The surface this binder covers is a set of strands and connecting loops, bordered by helices bearing histidines and glutamates. It belongs to an ImmA/IrrE family metallo-endopeptidase from Bacillota. The binder, an 80-residue minibinder, meets it with two helices and a short strand. Every structure and binding effect here is calculated, and none is measured.

Target sequence: MEEGRIMLNQLNQYAINHNIDVDFFPMRATKALSIPGAIALNPLMINTMPELIDAYAHELGHHETGSFYKINSKFETRQRMEERAIRWAVQELIPADKLLSAFKKGYTEVWQLAEYFNVPENFIKDTIRVHRVKGNI

Starting binder: NEKKERKRELKRRKKFMKKVKKRIQKAMEEADDDDDDDDDDDDDGDVIIHGPDDDDNSLRSALRNVEADEKRLEELLEAQ

Predicted complex (target, then binder):
Amino acid sequence: MEEGRIMLNQLNQYAINHNIDVDFFPMRATKALSIPGAIALNPLMINTMPELIDAYAHELGHHETGSFYKINSKFETRQRMEERAIRWAVQELIPADKLLSAFKKGYTEVWQLAEYFNVPENFIKDTIRVHRVKGNI
Amino acid sequence: NEKKERKRELKRRKKFMKKVKKRIQKAMEEADDDDDDDDDDDDDGDVIIHGPDDDDNSLRSALRNVEADEKRLEELLEAQ
Repeated sequence: MEEGRIMLNQLNQYAINHNIDVDFFPMRATKALSIPGAIALNPLMINTMPELIDAYAHELGHHETGSFYKINSKFETRQRMEERAIRWAVQELIPADKLLSAFKKGYTEVWQLAEYFNVPENFIKDTIRVHRVKGNI
Repeated sequence: NEKKERKRELKRRKKFMKKVKKRIQKAMEEADDDDDDDDDDDDDGDVIIHGPDDDDNSLRSALRNVEADEKRLEELLEAQ
């Protein structure tokens, strides 16, 4: 029973509880698509459990925080909306107590934490950044 | 009865892609210089697309990709 499967189950429960339809199917050049109430994830561009958890949580973050933007929005606006989604994903998957517990177990490097939590290294970097900004670490 | 479930999946996916396409088309129409129409008539919200990083071609590239995906789903439905 790995952390990745626990996280995937957690994300699935969130989607069910909020009536968000999540589907996996091949798309030509698109990794993920979201509209209110629906998410599509591309298995041709999401090839590992860590990548799946990252992409899924990120799209759910847009739904939870309402951080949708127009496809033609300015870069700064899109960046702010992406940051809102990322913050939610971090808090949902790796709250501060889980991160601190991993530190106490000796997992202190980004690659170690990525393996421990079964998420990509970039998600760990986001996790550390989010918790430092909030003062949790 | 997997054939019926497959057909329902394909129809659902096609409907989803059609909704995405409509939102991209709307964004392209609203890309005129002055979008100071601040009536919120459309509460469907916007769309998030994660994929290619083209600048000016982003909307047209997104539309082409969505249209290709919609066409592929239509062909799969016809093969059922």

All swaps are in the binder. Each mutant is compared with the parent, the best design so far, and its swaps carry forward only if it improves on that parent.

## Proline in the first helix

What does V20P+A31S+D44S do? Predicted binding is greatly reduced, and no reliable pose emerges. Val20 rests on target Leu33, while the other two positions make little or no contact. Proline disrupts helical hydrogen bonding, making it the likeliest cause.

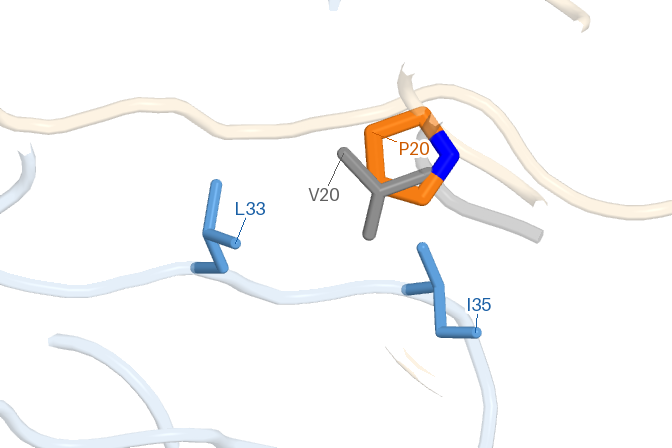
V20P beside target Leu33 and Ile35, with old side chains gray, new ones orange and target residues blue. These views use one predicted model apiece and draw its polar contacts as dashes; the text counts only contacts that most of the models share.

## Charge on the strand

Does D46K+I48R+S58T help? Predicted binding is essentially unchanged. Ile48 packs on target Ser34, His62, Phe68 and Tyr69. Arg48 keeps the backbone bond to Ser34 and forms salt bridges with target Glu59 and Glu82, but the binder's His50 loses its bonds to those glutamates, perhaps an even trade. Lys46 adds packing on target Pro36 and Phe68.

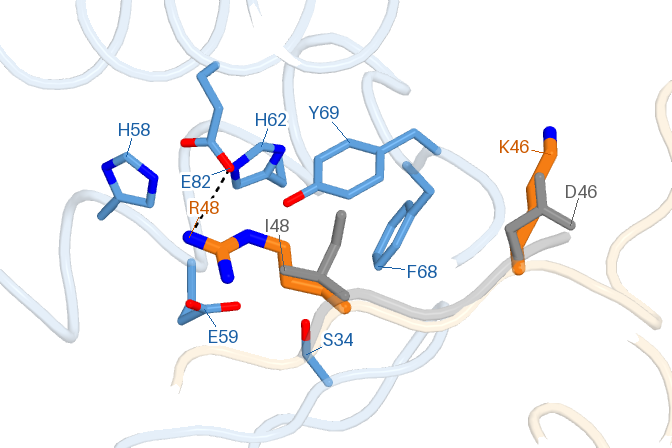
I48R and D46K near target Glu59, His62, Phe68 and Glu82.

## One helix face

How does R13L+F16V+R23E fare? Predicted affinity stays about level. Leu13 still packs on target Asp23 and Phe25, without arginine's salt bridge or its bond to the target's Phe24 backbone. Val16 keeps target Leu33 and Ile35 but misses Ala38 and Ala40, and Glu23 leaves Ile35. The contacts do not explain why these losses cost so little.

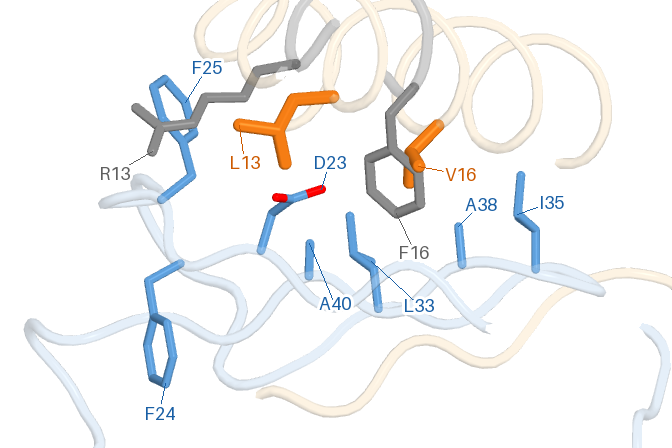
F16V and R13L near target Asp23, Phe25, Leu33 and Ile35.

## Lysine for arginine

Is R13K+R72K interchangeable with the parent? It is expected to be a much weaker binder, with no dependable pose. Arg13 bonds to target Asp23 and Phe24, whereas Arg72 only grazes target Pro26. The previous mutant gives up Arg13's polar bonds too, so their loss alone is a poor explanation.

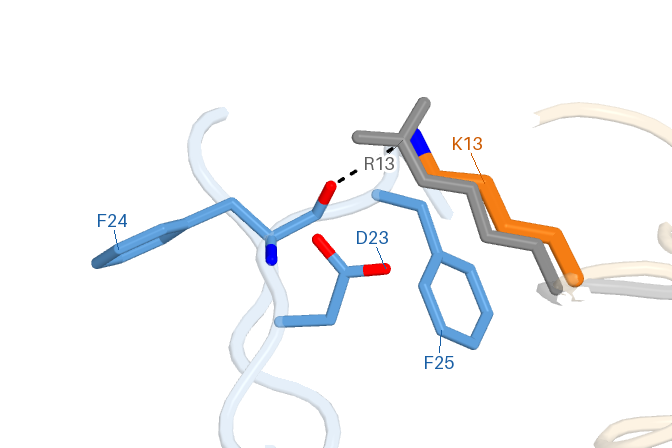
R13K beside target Asp23, Phe24 and Phe25.

## Aliphatic side chains

What about F16L+I48V+R72V? Predicted affinity decreases sharply. Leu16 gains target Phe25 but loses Ala38 and Ala40, Val48 stops packing on target Ser34, and Val72 has no steady partner. The binder's Ile49 also leaves target Leu33. Looser packing along the strand may contribute.

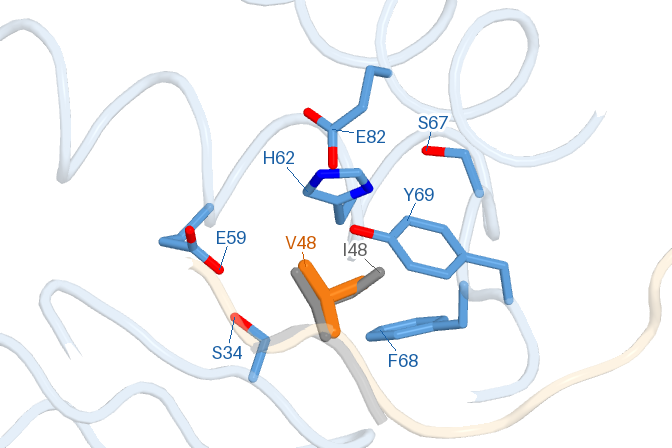
I48V near target Ser34, His62, Phe68 and Tyr69.

## Tyrosine on the strand

Where does E30K+H50Y+R72G lead? This mutant is predicted to bind far worse and has no trustworthy pose. Lys30 puts a positive charge where glutamate pairs with target Lys70. Tyrosine may be too bulky where His50 bonds to target Glu59 and Glu82, and glycine can loosen the binder's second helix.

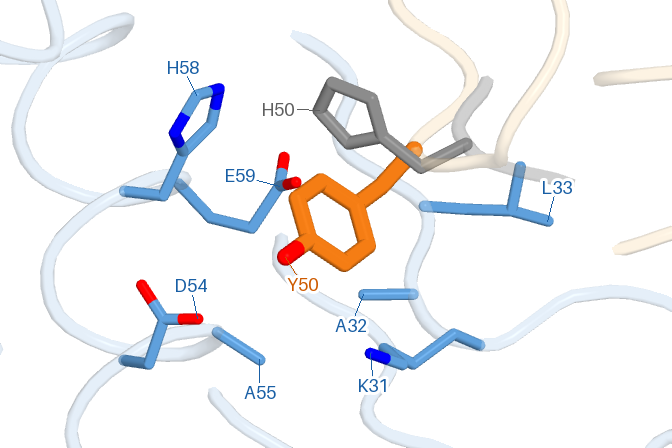
H50Y near target Lys31, Ala32, His58 and Glu59.

## Shifting charges

Can E30Q+I48V+A68K improve matters? No, predicted binding is reduced. Neutral Gln30 gives up the salt bridge to target Lys70, and Val48 again loses packing on target Ser34. Lys68 packs on target Arg28, bringing like charges together. Any of the three could be responsible.

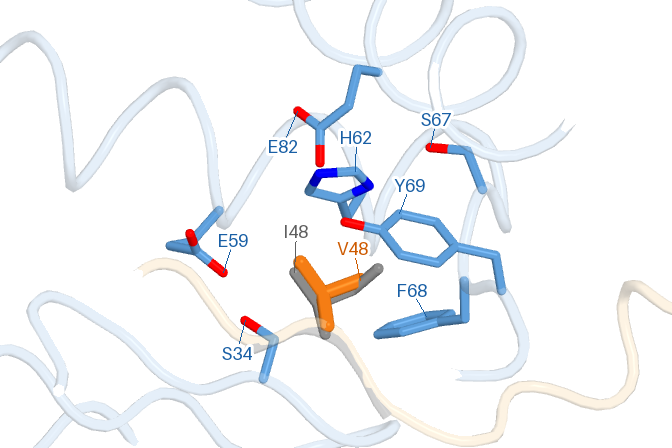
I48V among target Ser34, Glu59, His62 and Phe68.

## An added hydroxyl

What follows from R12K+F16Y+A31M? Predicted affinity decreases steeply, and the pose becomes uncertain. Tyrosine adds a polar group where Phe16 lies on target Leu33, Ile35, Ala38 and Ala40. The binder's Arg12 and Ala31 make only glancing contacts, and the cause cannot be singled out.

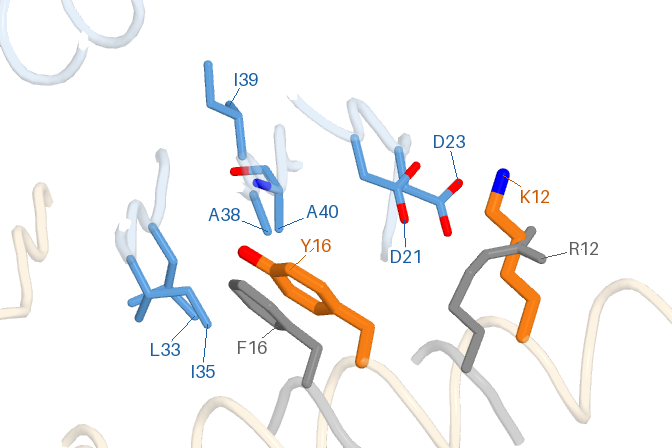
F16Y and R12K near target Asp21, Asp23, Leu33 and Ile35.

## Helix, strand and loop

How does F16Q+I48A+P52L compare? It is far inferior by the computed score, with no settled pose. Gln16 offers a polar group to a greasy patch, Ala48 has little bulk for the target's aromatic rings, and Leu52 replaces a rigid proline that touches target Ala29. Lost hydrophobic packing is a plausible reason.

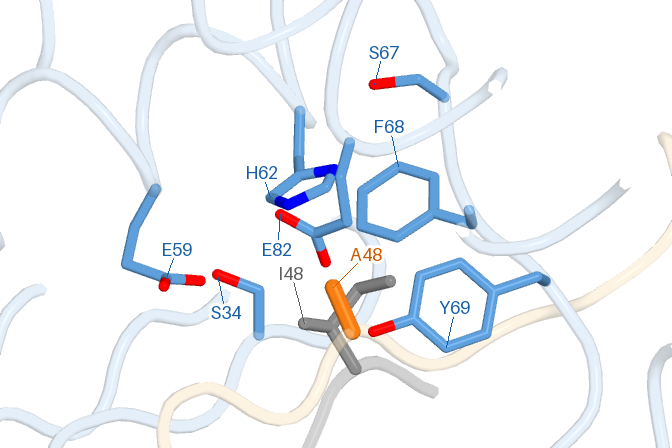
I48A near target His62, Phe68 and Tyr69.

## The edge of the interface

Does A27S+D46Q make a difference? It is expected to be a stronger binder, and it becomes the parent. Asp46 only brushes target Phe68 and Tyr69, but Gln46 packs on both, and the binder's Val47 gains a backbone bond to Tyr69. Ser27's backbone bonds to target Asn72, while Ile49 loses target Ile71. An uncharged side chain may help seat the loop, though the two swaps share the credit.

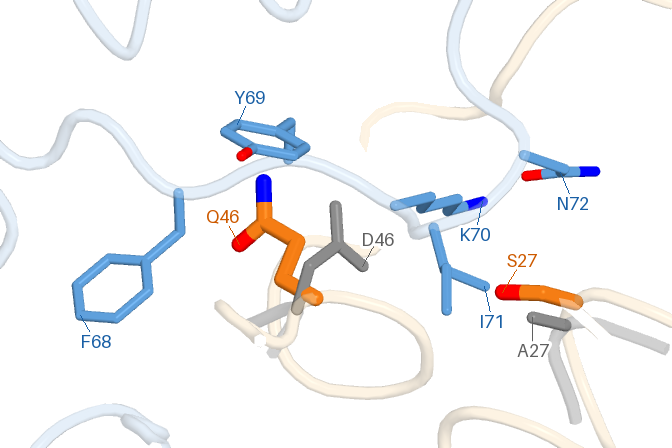
D46Q and A27S near target Phe68, Tyr69 and Asn72.

## Glutamine on the strand

What changes with V47L+H50Q? Predicted binding is about the same. Gln50 keeps the backbone bonds to target Lys31 and Ala32 and the bond to Glu59, exchanging Glu82 for His58. Leu47 loses target Ile35 but retains its backbone bond. A medium-sized polar residue seems sufficient at binder position 50.

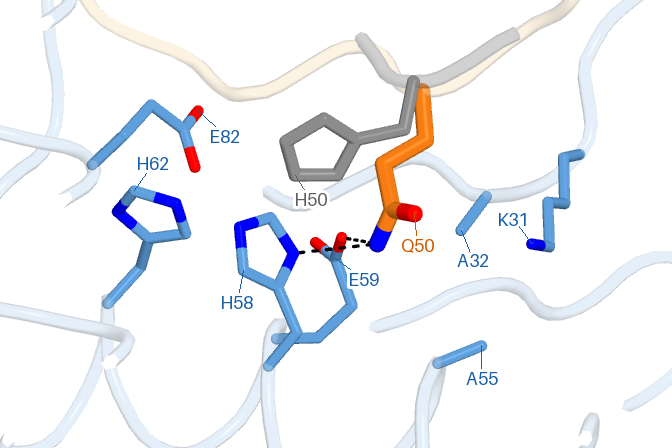
H50Q near target His58, Glu59 and Glu82.

## Neighbors on the strand

What is the effect of D39N+I48T+I49F? The mutant is predicted to bind much worse. Thr48 gains a hydrogen bond to target Glu59 but loses packing on Ser34. Phe49 adds target Thr30 and Ile71 to Leu33, while Asn39 has no steady contact. The smaller residue at 48 or the bulky ring at 49 may fit poorly despite the added contacts.

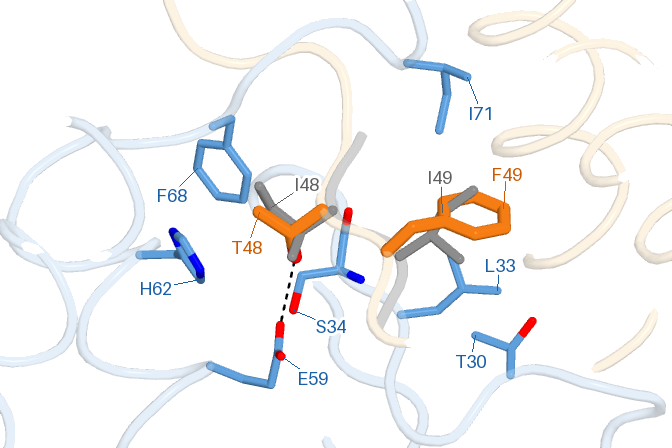
I48T and I49F near target Thr30, Leu33, Glu59 and Ile71.

## Strand and second helix

How does I48K+D69S+R72A turn out? Predicted binding is severely reduced, with no credible pose. Ser69 replaces an aspartate that packs on target Met27 and bonds to the backbone of Arg28. Arginine is tolerated at binder position 48, so positive charge alone is an unlikely cause. Every mutant lacking Arg72 fares badly, which its faint contact does not explain.

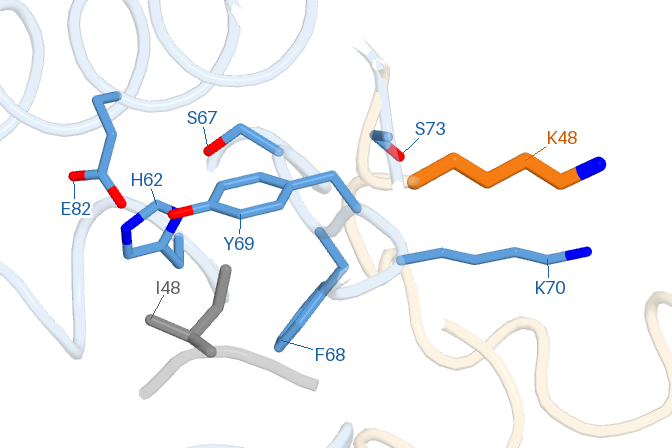
I48K, with the mutant laid onto the parent's pose, near target His62, Phe68 and Glu82.

## A branched side chain

What happens with F16I+D37S+A68G? Predicted affinity decreases greatly. Ile16 holds none of phenylalanine's contacts, and the binder's Ile49 leaves target Leu33. Ser37 and Gly68 change little directly, though glycine may weaken the second helix. Since Val16 is tolerated earlier, losing the ring cannot be the whole story.

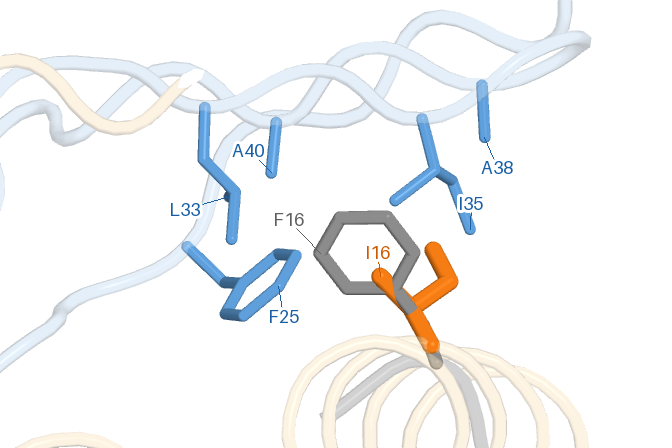
F16I near target Phe25, Leu33, Ile35, Ala38 and Ala40.

## Tyrosine in new company

What does R12K+F16Y+R23I bring? It is inferior by the computed score. Tyr16 keeps the ring's packing and adds a bond to the backbone of target Leu33. Lys12 moves a salt bridge from target Asp23 to Asp21, and Ile23 stays on target Ile35. The cost may lie elsewhere: Gln46 loses its packing, and Asp44 replaces Glu30 as the binder's partner for target Lys70.

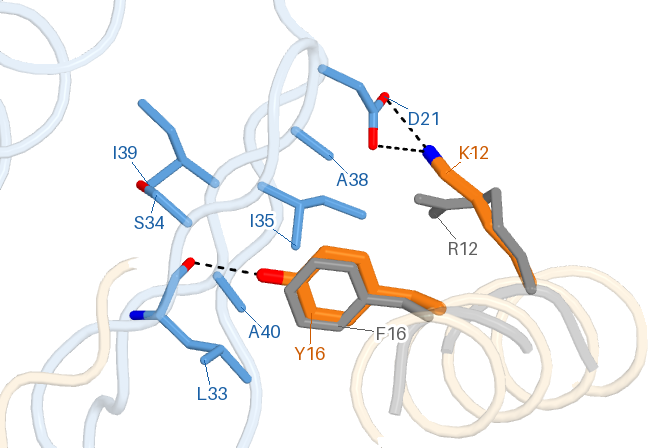
F16Y and R12K near target Asp21, Leu33 and Ile35.

## Two more rings

Is M17F+V20F+D37Q an improvement? It is expected to be a far weaker binder. Phe20 spreads over target Leu33, Ile35, Ala38 and Ala40, while the binder's Phe16 shifts off Leu33 and Ile35 toward Asp21 and Asp23. Phe17 loses Leu33, and Gln37 has no steady partner. The rings appear to compete for one patch.

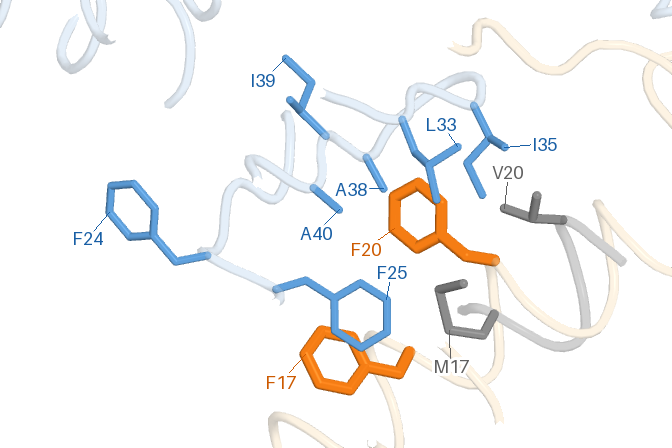
V20F and M17F near target Phe25, Leu33, Ile35 and Ala40.

## An isomer and two loop swaps

What comes of D44N+I49L+D54P? Predicted binding is improved, and this mutant becomes the parent. Leu49 reaches target Thr30 and Ile71 as well as Leu33, and the binder's Ile24 and Ala62 also close on Ile71. Pro54 grazes target Arg78, and Asn44 has no steady contact. Phe49 reaches the same partners in a far poorer mutant, so leucine's shape or the loop swaps may be what matters.

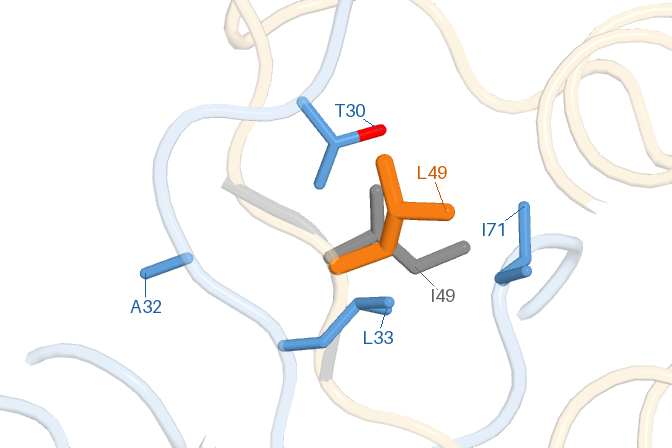
I49L among target Thr30, Ala32, Leu33 and Ile71.

## The loop after the strand

And G51V+P52D+S58T? Predicted affinity decreases. Asp52 loses proline's packing on target Met45, and the binder's His50 loses its backbone bonds to target Lys31 and Ala32. Thr58 also appears in an earlier neutral mutant, so replacing the glycine and proline, which probably shape this turn, is the likelier cause.

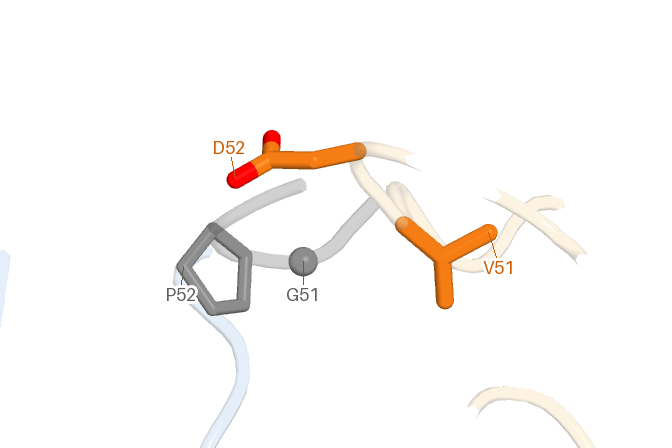
G51V and P52D, with the parent laid onto the new pose and no target residue near enough to draw.

## What the target wants

The best design carries A27S+D44N+D46Q+I49L+D54P. It is predicted to bind far better than the start, with a confidently modelled interface.

Final binder: NEKKERKRELKRRKKFMKKVKKRIQKSMEEADDDDDDDDDDDDNGQVILHGPDPDDNSLRSALRNVEADEKRLEELLEAQ

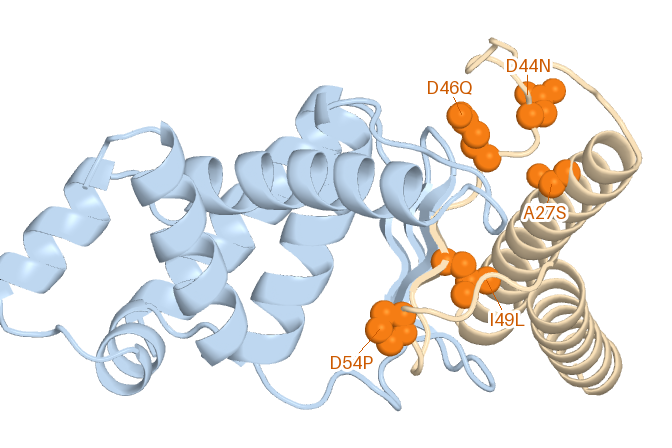
The final complex, with the target pale blue, the binder pale orange and changed side chains as orange spheres.

The predictions favor a binder strand paired by backbone bonds with target Lys31, Ala32 and Ser34. It suits isoleucine at 48, with arginine tolerated, leucine at 49 against target Leu33 and Ile71, and histidine or glutamine at 50 facing target Glu59. Gln46 and Val47 hold the target's Phe68 and Tyr69, while Gly51 and Pro52 seem to preserve the strand's exit.

On the binder's first helix, the predictions favor Phe16, Met17 and Val20 over the hydrophobic patch around target Leu33, with Arg13 facing target Asp23 and Glu30 facing target Lys70. On the second helix, Asp69 and Arg72 are best left alone.

Mutants with smaller residues at 48, extra rings at 17, 20, 49 or 50, or proline or glycine placed in a helix all have lower predicted affinity. These swaps always come with others, so each warning is an inference.